The starting design was an 80-residue minibinder modelled against the endoribonuclease YbeY of Candidatus Mycoplasma haemohominis. It laid its fourth strand alongside a strand of the target, while its two helices and C-terminal tail covered neighbouring surfaces.

Target sequence: MDNYLERIFLIFLNRFNLINRKLFVEIGIFEADVIRKLNKRYRGKDLETDVLSFPMEPQSGEKLLGAVYFCYSIIENKYEDVLFGFCFLFAHSLLHLIGYEHNEEMFSIQDEIIREVFE

Starting binder sequence: NSETFEKERLEFEADGKPLGPLFSRLLWSDDEDDDNYLAIVGADDLETLDEFMERFAKSGDKRLREVAKIYLGKEKAYAN

Backbone model:
Amino acid sequence: MDNYLERIFLIFLNRFNLINRKLFVEIGIFEADVIRKLNKRYRGKDLETDVLSFPMEPQSGEKLLGAVYFCYSIIENKYEDVLFGFCFLFAHSLLHLIGYEHNEEMFSIQDEIIREVFE
Amino acid sequence: NSETFEKERLEFEADGKPLGPLFSRLLWSDDEDDDNYLAIVGADDLETLDEFMERFAKSGDKRLREVAKIYLGKEKAYAN
Repeated sequence: MDNYLERIFLIFLNRFNLINRKLFVEIGIFEADVIRKLNKRYRGKDLETDVLSFPMEPQSGEKLLGAVYFCYSIIENKYEDVLFGFCFLFAHSLLHLIGYEHNEEMFSIQDEIIREVFE
Repeated sequence: NSETFEKERLEFEADGKPLGPLFSRLLWSDDEDDDNYLAIVGADDLETLDEFMERFAKSGDKRLREVAKIYLGKEKAYAN
């Protein structure tokens, strides 16, 4: 799994011409109760979710991306292929970290990244 | 690198506060001055994770300090 997440990160960095920047992403993989507590702490919602994204220092823009935290059990239940589920959500979350909202452009780029990592 | 991470984890767990089965995955470049890297962390108890990250923030290892900086510096989250 780590190799695929690293490949997605590198494809993403190249796609946005960020490879030479000082960028770091923290990935967390947690069980449902840890995710619920994090969701409550940072979004005020006492609910499980498949992924939480934490943009960091968006005003400095040039240095840090942030964190992406996954709920293992939800991804395992939601996706027949768990590796694909993690990769799909990671690409999705990286786009959120740089400010994309849900729209056709975001989903198109996400799909592009996923195709490249699995080709 | 992963050897340094495991050393810090084992020292933390020796204090009687285990992190859980999913912790201890870090993807490093071989060069400590490399500016692009990915860290994978896990835990089954949030309070223990908070305490571990406070220890990482004081580590002699730059990469562990960066993992902790991101964790402790979070302010706002977005869901899928």

Binder Ala39 and Val41 formed backbone hydrogen bonds along target Val25, Ile27 and Ile29, with binder Leu38 and Ile40 adding hydrophobic packing. Target Phe24 was surrounded by binder Tyr37, Ala39, Val67 and Ile70. The binder's first helix met target Phe30, Lys37, Leu38 and Arg41, and its tail paired with target Ser53. All structures and outcomes described here were computed, and remain predictions that no measurement has verified.

In round 1, p.Tyr37Gly rendered the binder far less potent in predicted binding. Tyr37, on the binder's fourth strand, had rested against target Phe24, and with glycine there the binder could not be placed reliably. Glycine both removes the aromatic ring and loosens the backbone, either of which could undermine strand pairing. The starting sequence remained the working design.

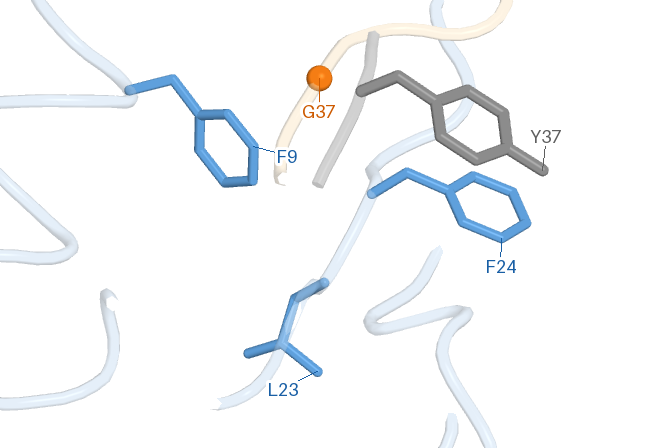
Close-up of p.Tyr37Gly, with the old side chain in gray, the new residue in orange, and target Phe9, Leu23 and Phe24 in blue. In every panel, a dashed line is a polar contact in that particular model; the text follows the consensus of the predictions, so the two can differ.

Round 2 introduced p.Lys7Arg, and predicted binding held about steady. Neither side chain at this position in the binder's first strand made a lasting contact with the target, so exchanging one positive residue for another probably mattered little in this setting. The mutation was not kept.

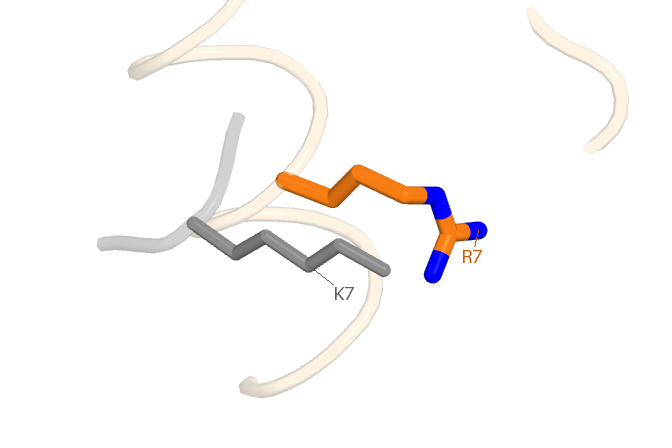
Close-up of p.Lys7Arg, with no target residue near enough to be drawn.

For the binder carrying p.Glu66Leu, in round 3, modelled association was favored over the working design. Glu66, in the binder's second helix, had only grazed target Phe24, whereas leucine packed against it. A nonpolar side chain plausibly suited the phenyl ring better than a carboxylate did. Binder Lys69 also gained a salt bridge to target Glu62 and contact with target Leu64. This variant became the working design.

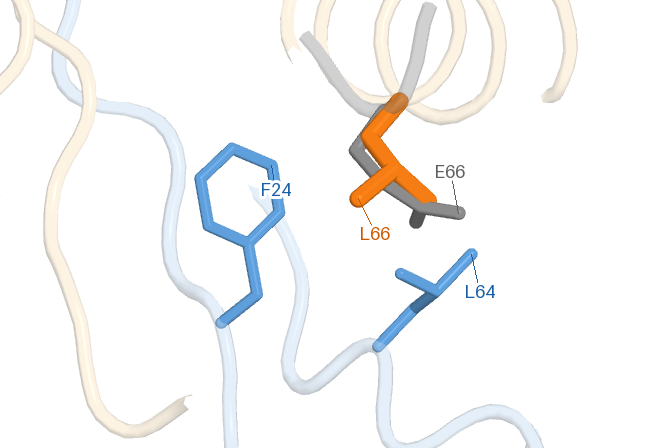
The p.Glu66Leu site with target Phe24 and Leu64.

The round 4 sequence, containing p.Tyr37Gly/p.Tyr71Phe, was predicted to bind far more loosely. The binder adopted a different pose, in which position 37 lost its packing against target Phe24 and its backbone hydrogen bonds to target Leu23 and Val25. Binder Phe71, in the second helix, settled against target Tyr42, Phe54 and Tyr69, where tyrosine had made only glancing contacts. Given round 1, the glycine was the likelier cause. Neither mutation was retained.

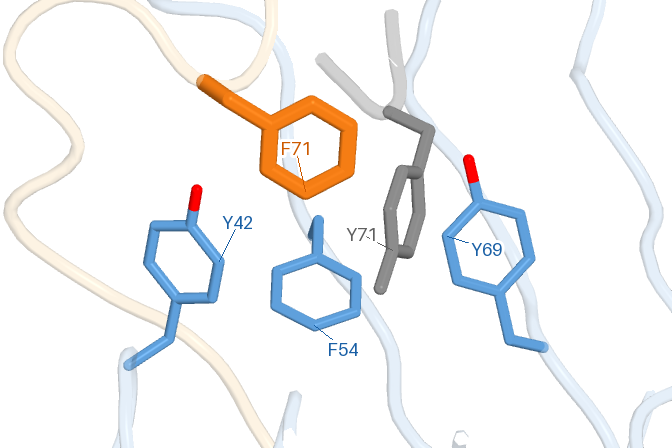
The p.Tyr71Phe site with target Tyr42, Phe54 and Tyr69, the old binder overlaid on the new pose.

With p.Leu46Phe, in round 5, computed binding worsened. Both residues at this site in the binder's first helix lay against target Lys37, Leu38 and Arg41. Elsewhere, binder Ala43 gained contact with target Phe30, and binder Lys74 lost its hydrogen bond to target Tyr69. The local contacts did not explain the decline, although a rigid ring may fit this helical surface less comfortably. Leucine stayed.

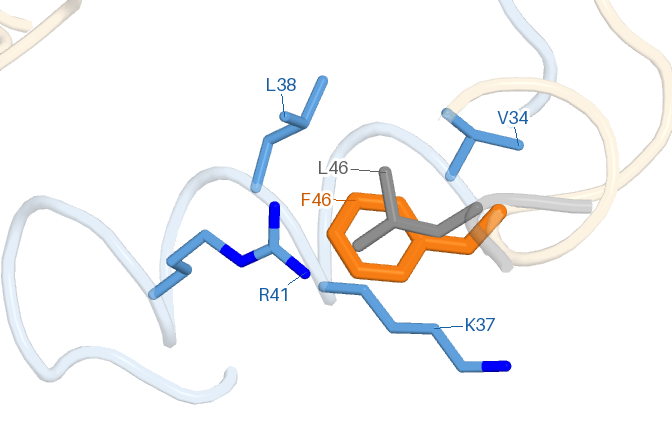
Close-up of p.Leu46Phe with target Val34, Lys37, Leu38 and Arg41.

Round 6 set p.Leu38Ile/p.Gly42Thr/p.Val67Ala against the working design, and the predicted advantage went to the variant. Binder Ile38 kept leucine's contacts with target Glu6, Phe9, Val25 and Ile27, though not Leu5, and its β-branched shape may have steadied the fourth strand. Binder Thr42, in the following loop, skimmed target Ile29 and Phe30 as glycine had. In the second helix, binder Ala67 sat against target Phe24, which valine had by then only brushed.

Binder Phe5 also engaged target Phe9 and Leu10, and binder Lys7 reached target Asp2, while the salt bridge from binder Arg25 to target Asp2 and the hydrogen bond from binder Lys74 to target Tyr69 disappeared. No single mutation could be credited, and all three were carried forward.

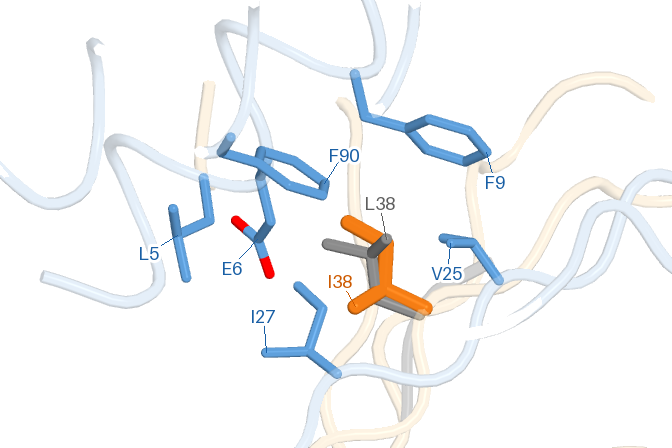
Close-up of p.Leu38Ile among target Leu5, Glu6, Phe9, Val25, Ile27 and Phe90.

In round 7, p.Leu27Pro/p.Tyr78Gln made the binder much less potent in the model, leaving no dependable pose. Binder Leu27, in a loop, had lacked a stable target contact, whereas Tyr78 in the binder's tail had paired its backbone with target Ser53 and leaned on target Pro55. Proline may have distorted the loop, or glutamine may have been a poor substitute for the ring. The pair was discarded.

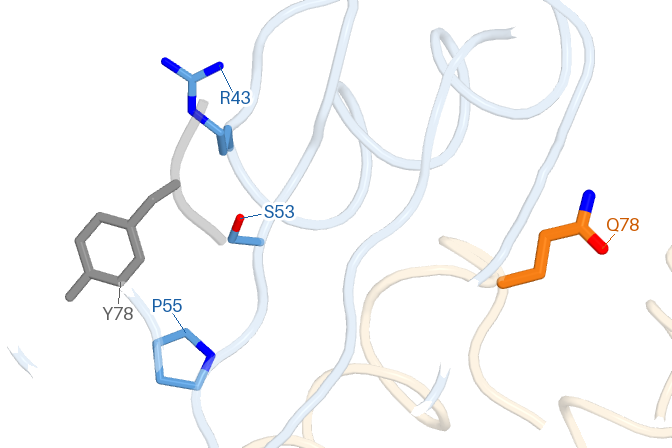
The p.Tyr78Gln site with target Arg43, Ser53 and Pro55, the variant overlaid on the earlier pose.

Round 8 brought p.Ile40Gly/p.Ala77Pro, and predicted binding deteriorated sharply. Binder Ile40 had covered target Ile27 and Ile29, and binder Ala77 had nestled against target Arg43 and Phe54. The variant could not be positioned with confidence and was dropped. Stripping a hydrophobic side chain from the pairing strand and constraining the tail with proline were both plausible causes.

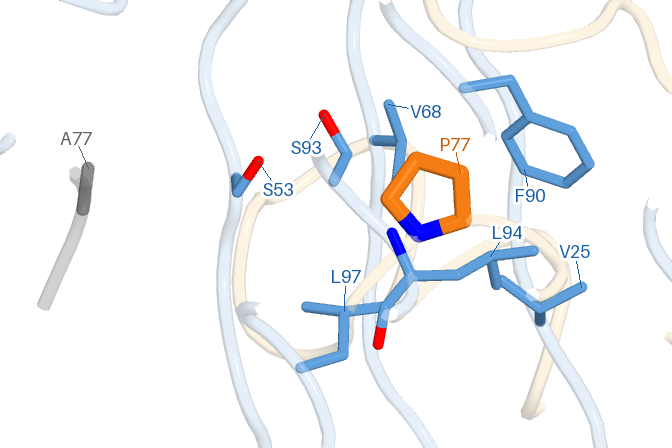
The p.Ala77Pro site with target residues including Val25, Ser53, Val68 and Phe90, the variant overlaid on the earlier pose.

For the binder carrying p.Arg63Leu/p.Lys69Ser/p.Glu75Met, in round 9, computed association was strongly disfavored. Binder positions 63, in the second helix, and 75, in the tail, remained marginal neighbours of target Phe24 and Tyr42, respectively. Short, uncharged Ser69 lost the binder's salt bridge to target Glu62 and only grazed target Met56 and Leu64. Binder Phe5 and Lys7 also lost the packing gained in round 6. These losses probably contributed, though the mutations were not separated, and none was kept.

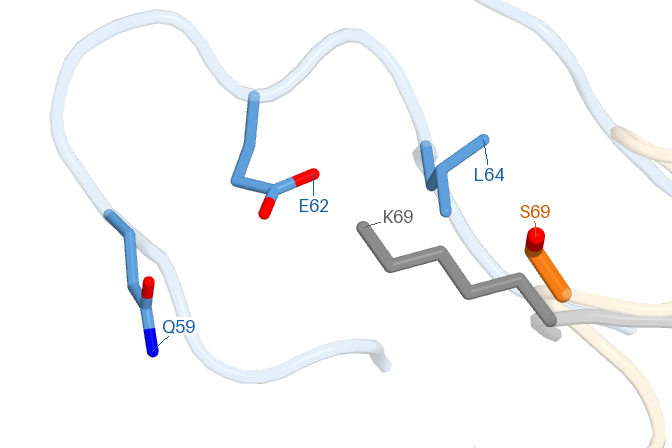
Close-up of p.Lys69Ser with target Gln59, Glu62 and Leu64.

The sequence containing p.Phe5Tyr/p.Lys69Asp, in round 10, was expected to bind more loosely. Phe5, in the binder's first strand, had packed against target Glu6, Phe9 and Leu10, but tyrosine made no lasting contact, perhaps because its hydroxyl suited this largely nonpolar patch poorly. Binder Asp69 gave up the salt bridge to target Glu62, whose negative charge it now shared. Either change could have been responsible, and both were set aside.

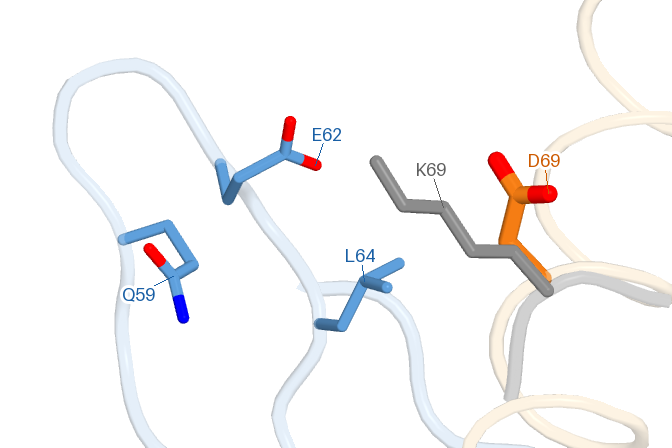
Close-up of p.Lys69Asp with target Gln59, Glu62 and Leu64.

With p.Ala39Val/p.Leu46Asn/p.Leu66Met, in round 11, predicted binding worsened greatly, and no reliable pose emerged. Binder Ala39 had lain against target Phe24 in the middle of the strand pairing, binder Leu46 against target Lys37, Leu38 and Arg41, and binder Leu66 against target Phe24 and Glu62. Valine may have crowded the strand, polar asparagine may have weakened the helix packing, and methionine added flexibility. The working design was unchanged.

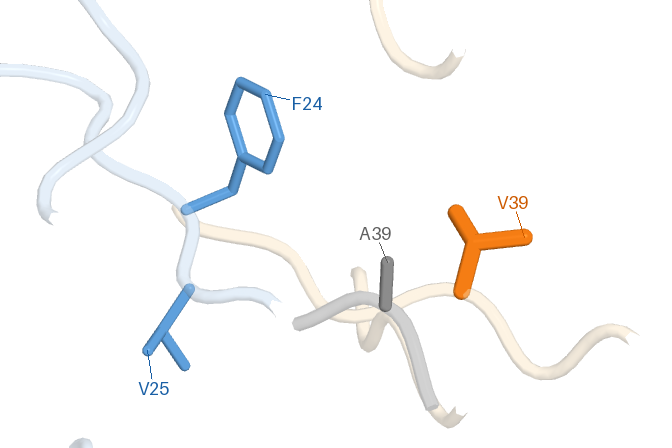
The p.Ala39Val site with target Phe24 and Val25.

Round 12 compared p.Phe5Asn/p.Gly73Met with the working design, which kept a large predicted advantage and was retained. Binder Asn5 lost the ring's contacts with target Glu6, Phe9 and Leu10. Met73, in the binder's second helix, found no steady partner where glycine had skimmed target Met56. Binder Lys7 and Leu22 also came away from target Asp2. As in round 10, the result suggested a role for phenylalanine without isolating it.

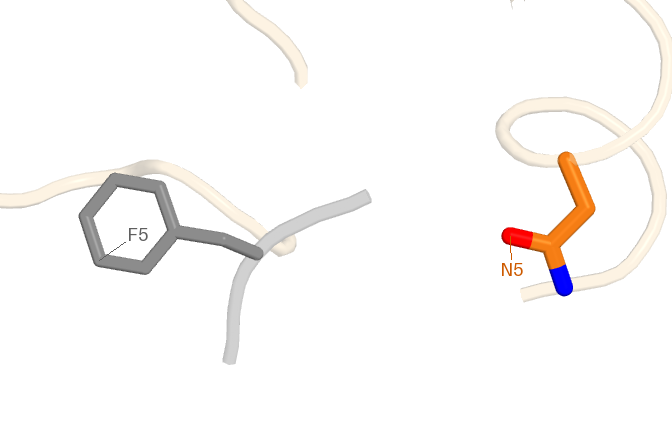
The p.Phe5Asn site, the old binder overlaid on the new pose, with no target residue near enough to be drawn.

In round 13, p.Lys7Arg/p.Asp34Glu/p.Asn36Pro lowered the binder's predicted potency. By now binder Lys7 touched target Asp2, hydrogen-bonded to target Asn3 and formed a salt bridge with target Glu6. Arginine did none of this, so its neutrality in round 2 may no longer have applied. In the loop before the fourth strand, binder Asn36 had packed against target Phe9, Leu13 and Leu23 and bonded to the backbone of target Ile19 and Leu23. Proline, which cannot donate a hydrogen bond, kept none of these contacts. Binder position 34 stayed at the fringe of target Lys22. The set was not adopted.

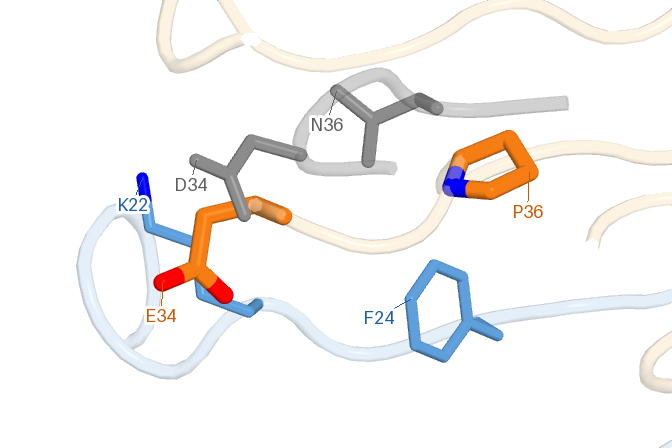
The p.Asp34Glu/p.Asn36Pro sites with target Lys22 and Phe24, the old binder overlaid on the new pose.

Round 14 introduced p.Trp28Glu/p.Lys74Leu, and modelled binding improved. Binder Glu28, in a loop, still touched target Ile19 but lacked tryptophan's hydrogen bond to target Asn20. Binder Leu74 gave up a hydrogen bond to target Tyr42 while staying packed among target Tyr42, Phe54 and Tyr69, and binder Asn80 gained contact with target Leu89. The aromatic cluster may have preferred leucine to a charged lysine, although neither mutation was tested alone. Both entered the working design.

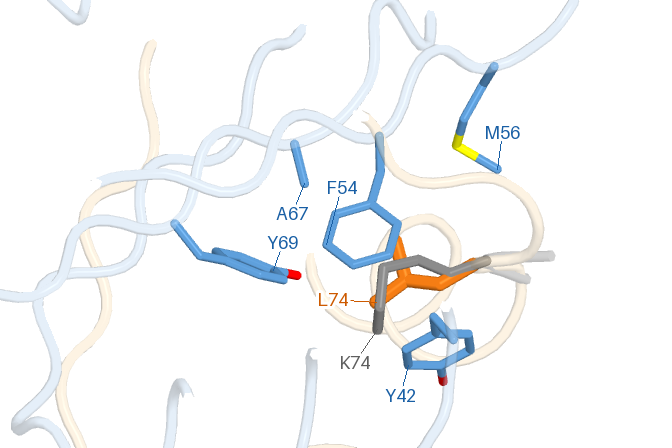
Close-up of p.Lys74Leu with target Tyr42, Phe54, Met56, Ala67 and Tyr69.

For the binder carrying p.Lys7Arg/p.Asn36Pro/p.Tyr78Asn, in round 15, predicted association was disfavored. Binder Arg7 again failed to engage target Asp2, Asn3 and Glu6, and binder Phe5 lost its packing. Binder Pro36 lay against target Phe9, Leu13 and Ile19 without asparagine's hydrogen bonds. Binder Asn78 preserved the backbone pairing with target Ser53 but no longer covered target Pro55. The cost may have been spread over all three sites, and the variant was dropped.

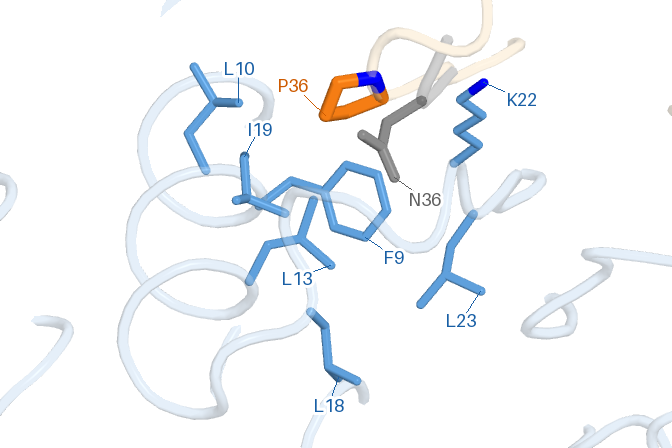
Close-up of p.Asn36Pro with target residues including Phe9, Leu13, Ile19, Lys22 and Leu23.

The round 16 sequence, containing p.Gly20Ser/p.Glu75Asp, was predicted to bind more tightly. Binder loop position 20 had no steady target contact before or after, and position 75 remained at the margin of target Tyr42 and Phe54. Elsewhere, binder Ile40 reached target Asp2 and binder Thr42 settled against target Ile29, while binder Val41 left target Phe30. Contacts at the mutated sites did not explain the gain. Both mutations were carried forward.

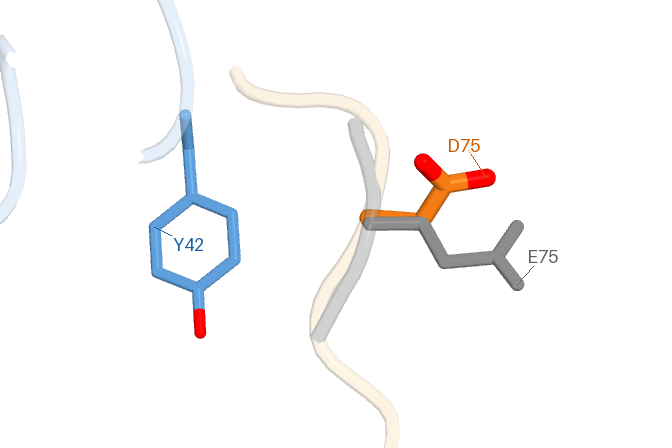
The p.Glu75Asp site with target Tyr42.

With p.Ala39Ile, in round 17, computed binding worsened greatly. Isoleucine preserved the backbone bonds to target Val25 and Ile27 and the packing against target Phe24, and even added contact with target Glu26. However, binder Lys7 lost its polar links to target Asp2, Asn3 and Glu6. Extra bulk at the centre of the interface may have shifted the binder, a reading also compatible with valine in round 11. Alanine was retained.

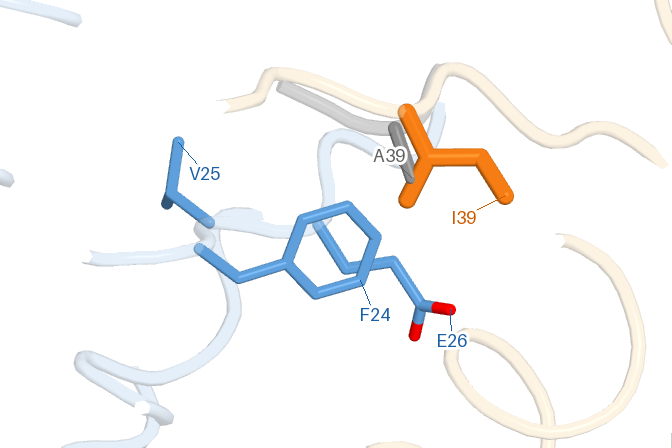
Close-up of p.Ala39Ile with target Phe24, Val25 and Glu26.

Round 18 weighed p.Lys7Leu/p.Met53Ser/p.Lys62Ser against the working design, and the predicted advantage stayed with the latter. Binder Leu7, unable to form lysine's salt bridges or side-chain hydrogen bond, merely brushed target Glu6. Binder Ile40 also lost contact with target Asp2 and Ile29. The binder's helical positions 53 and 62 had made little or no target contact, so position 7 was the most direct suspect, although serine can also destabilize helices. None of the three was kept.

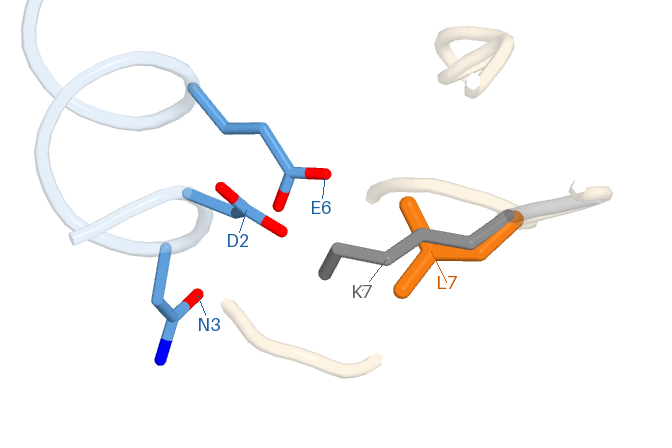
Close-up of p.Lys7Leu with target Asp2, Asn3 and Glu6.

In round 19, p.Asn36Leu/p.Lys76Leu left the binder far less potent in predicted binding. Binder Leu36 touched target Lys22 and Leu23, but lost the packing against target Phe9 and Leu13 and the hydrogen bonds to the backbone of target Ile19, Lys22 and Leu23. Binder Phe5 and Lys7 also lost some contacts. Position 76 in the binder's tail only skimmed target Ser53, Phe54 and Pro55 either way, so the missing asparagine amide was the likelier cause. The variant was discarded.

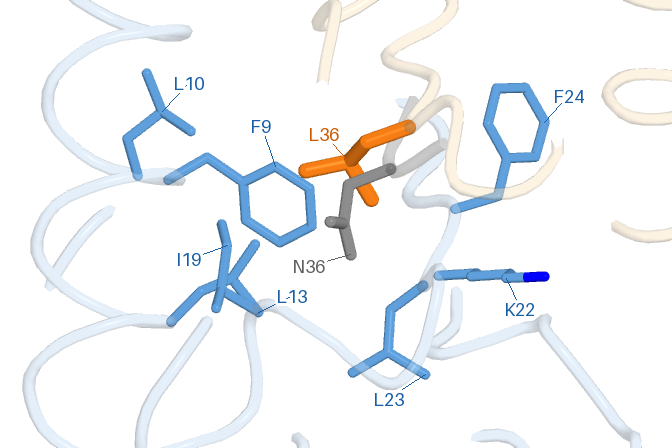
Close-up of p.Asn36Leu with target residues including Phe9, Leu13, Ile19, Lys22 and Leu23.

The best design overall was that of round 16, carrying p.Gly20Ser/p.Trp28Glu/p.Leu38Ile/p.Gly42Thr/p.Glu66Leu/p.Val67Ala/p.Lys74Leu/p.Glu75Asp. It was predicted to bind far better than the starting design, through a confidently modelled interface.

Final binder sequence: NSETFEKERLEFEADGKPLSPLFSRLLESDDEDDDNYIAIVTADDLETLDEFMERFAKSGDKRLRLAAKIYLGLDKAYAN

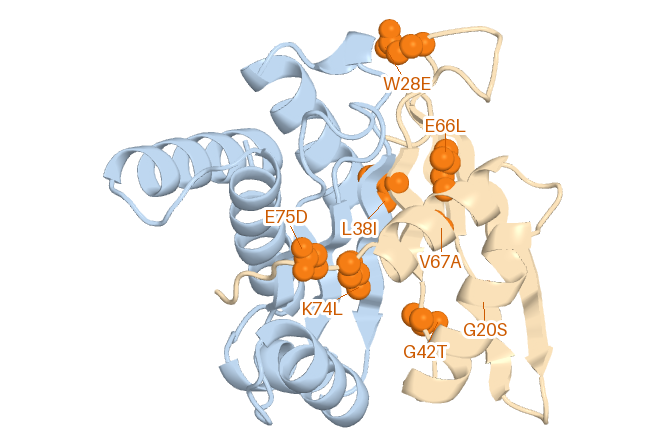
The whole final complex, with the target in pale blue, the binder in pale orange, and side chains that differ from the start as orange spheres.

Taken together, the predictions favored a binder whose residues 37 to 41 paired with the target backbone from Leu23 to Ile29, with an aromatic ring at binder position 37, a small alanine at 39 and branched hydrophobic residues at 38 and 40. Around target Phe24 they favored a nonpolar surface made of binder Leu66, Ala67 and Ile70, with Leu66 the only gain traced to a single mutation. Binder Leu46 and Asp50 met the target helix bearing Arg41, binder Leu74 sat among target Tyr42, Phe54 and Tyr69, and binder Tyr78 held the tail against target Ser53 and Pro55.

On the less direct evidence of combined mutations, the predictions also favored binder Phe5 against the nonpolar face of the target's N-terminal helix, binder Lys7 beside that helix's acidic residues, and binder Asn36 for hydrogen bonds to the target backbone. Designs with lysine at binder position 69 fared better than those with serine or aspartate. The clearest things to avoid in the binder were glycine at 37, added bulk at 39 and phenylalanine at 46. Glycine at 40 and proline at 27, 36 or 77 likewise appeared only in variants predicted to bind worse.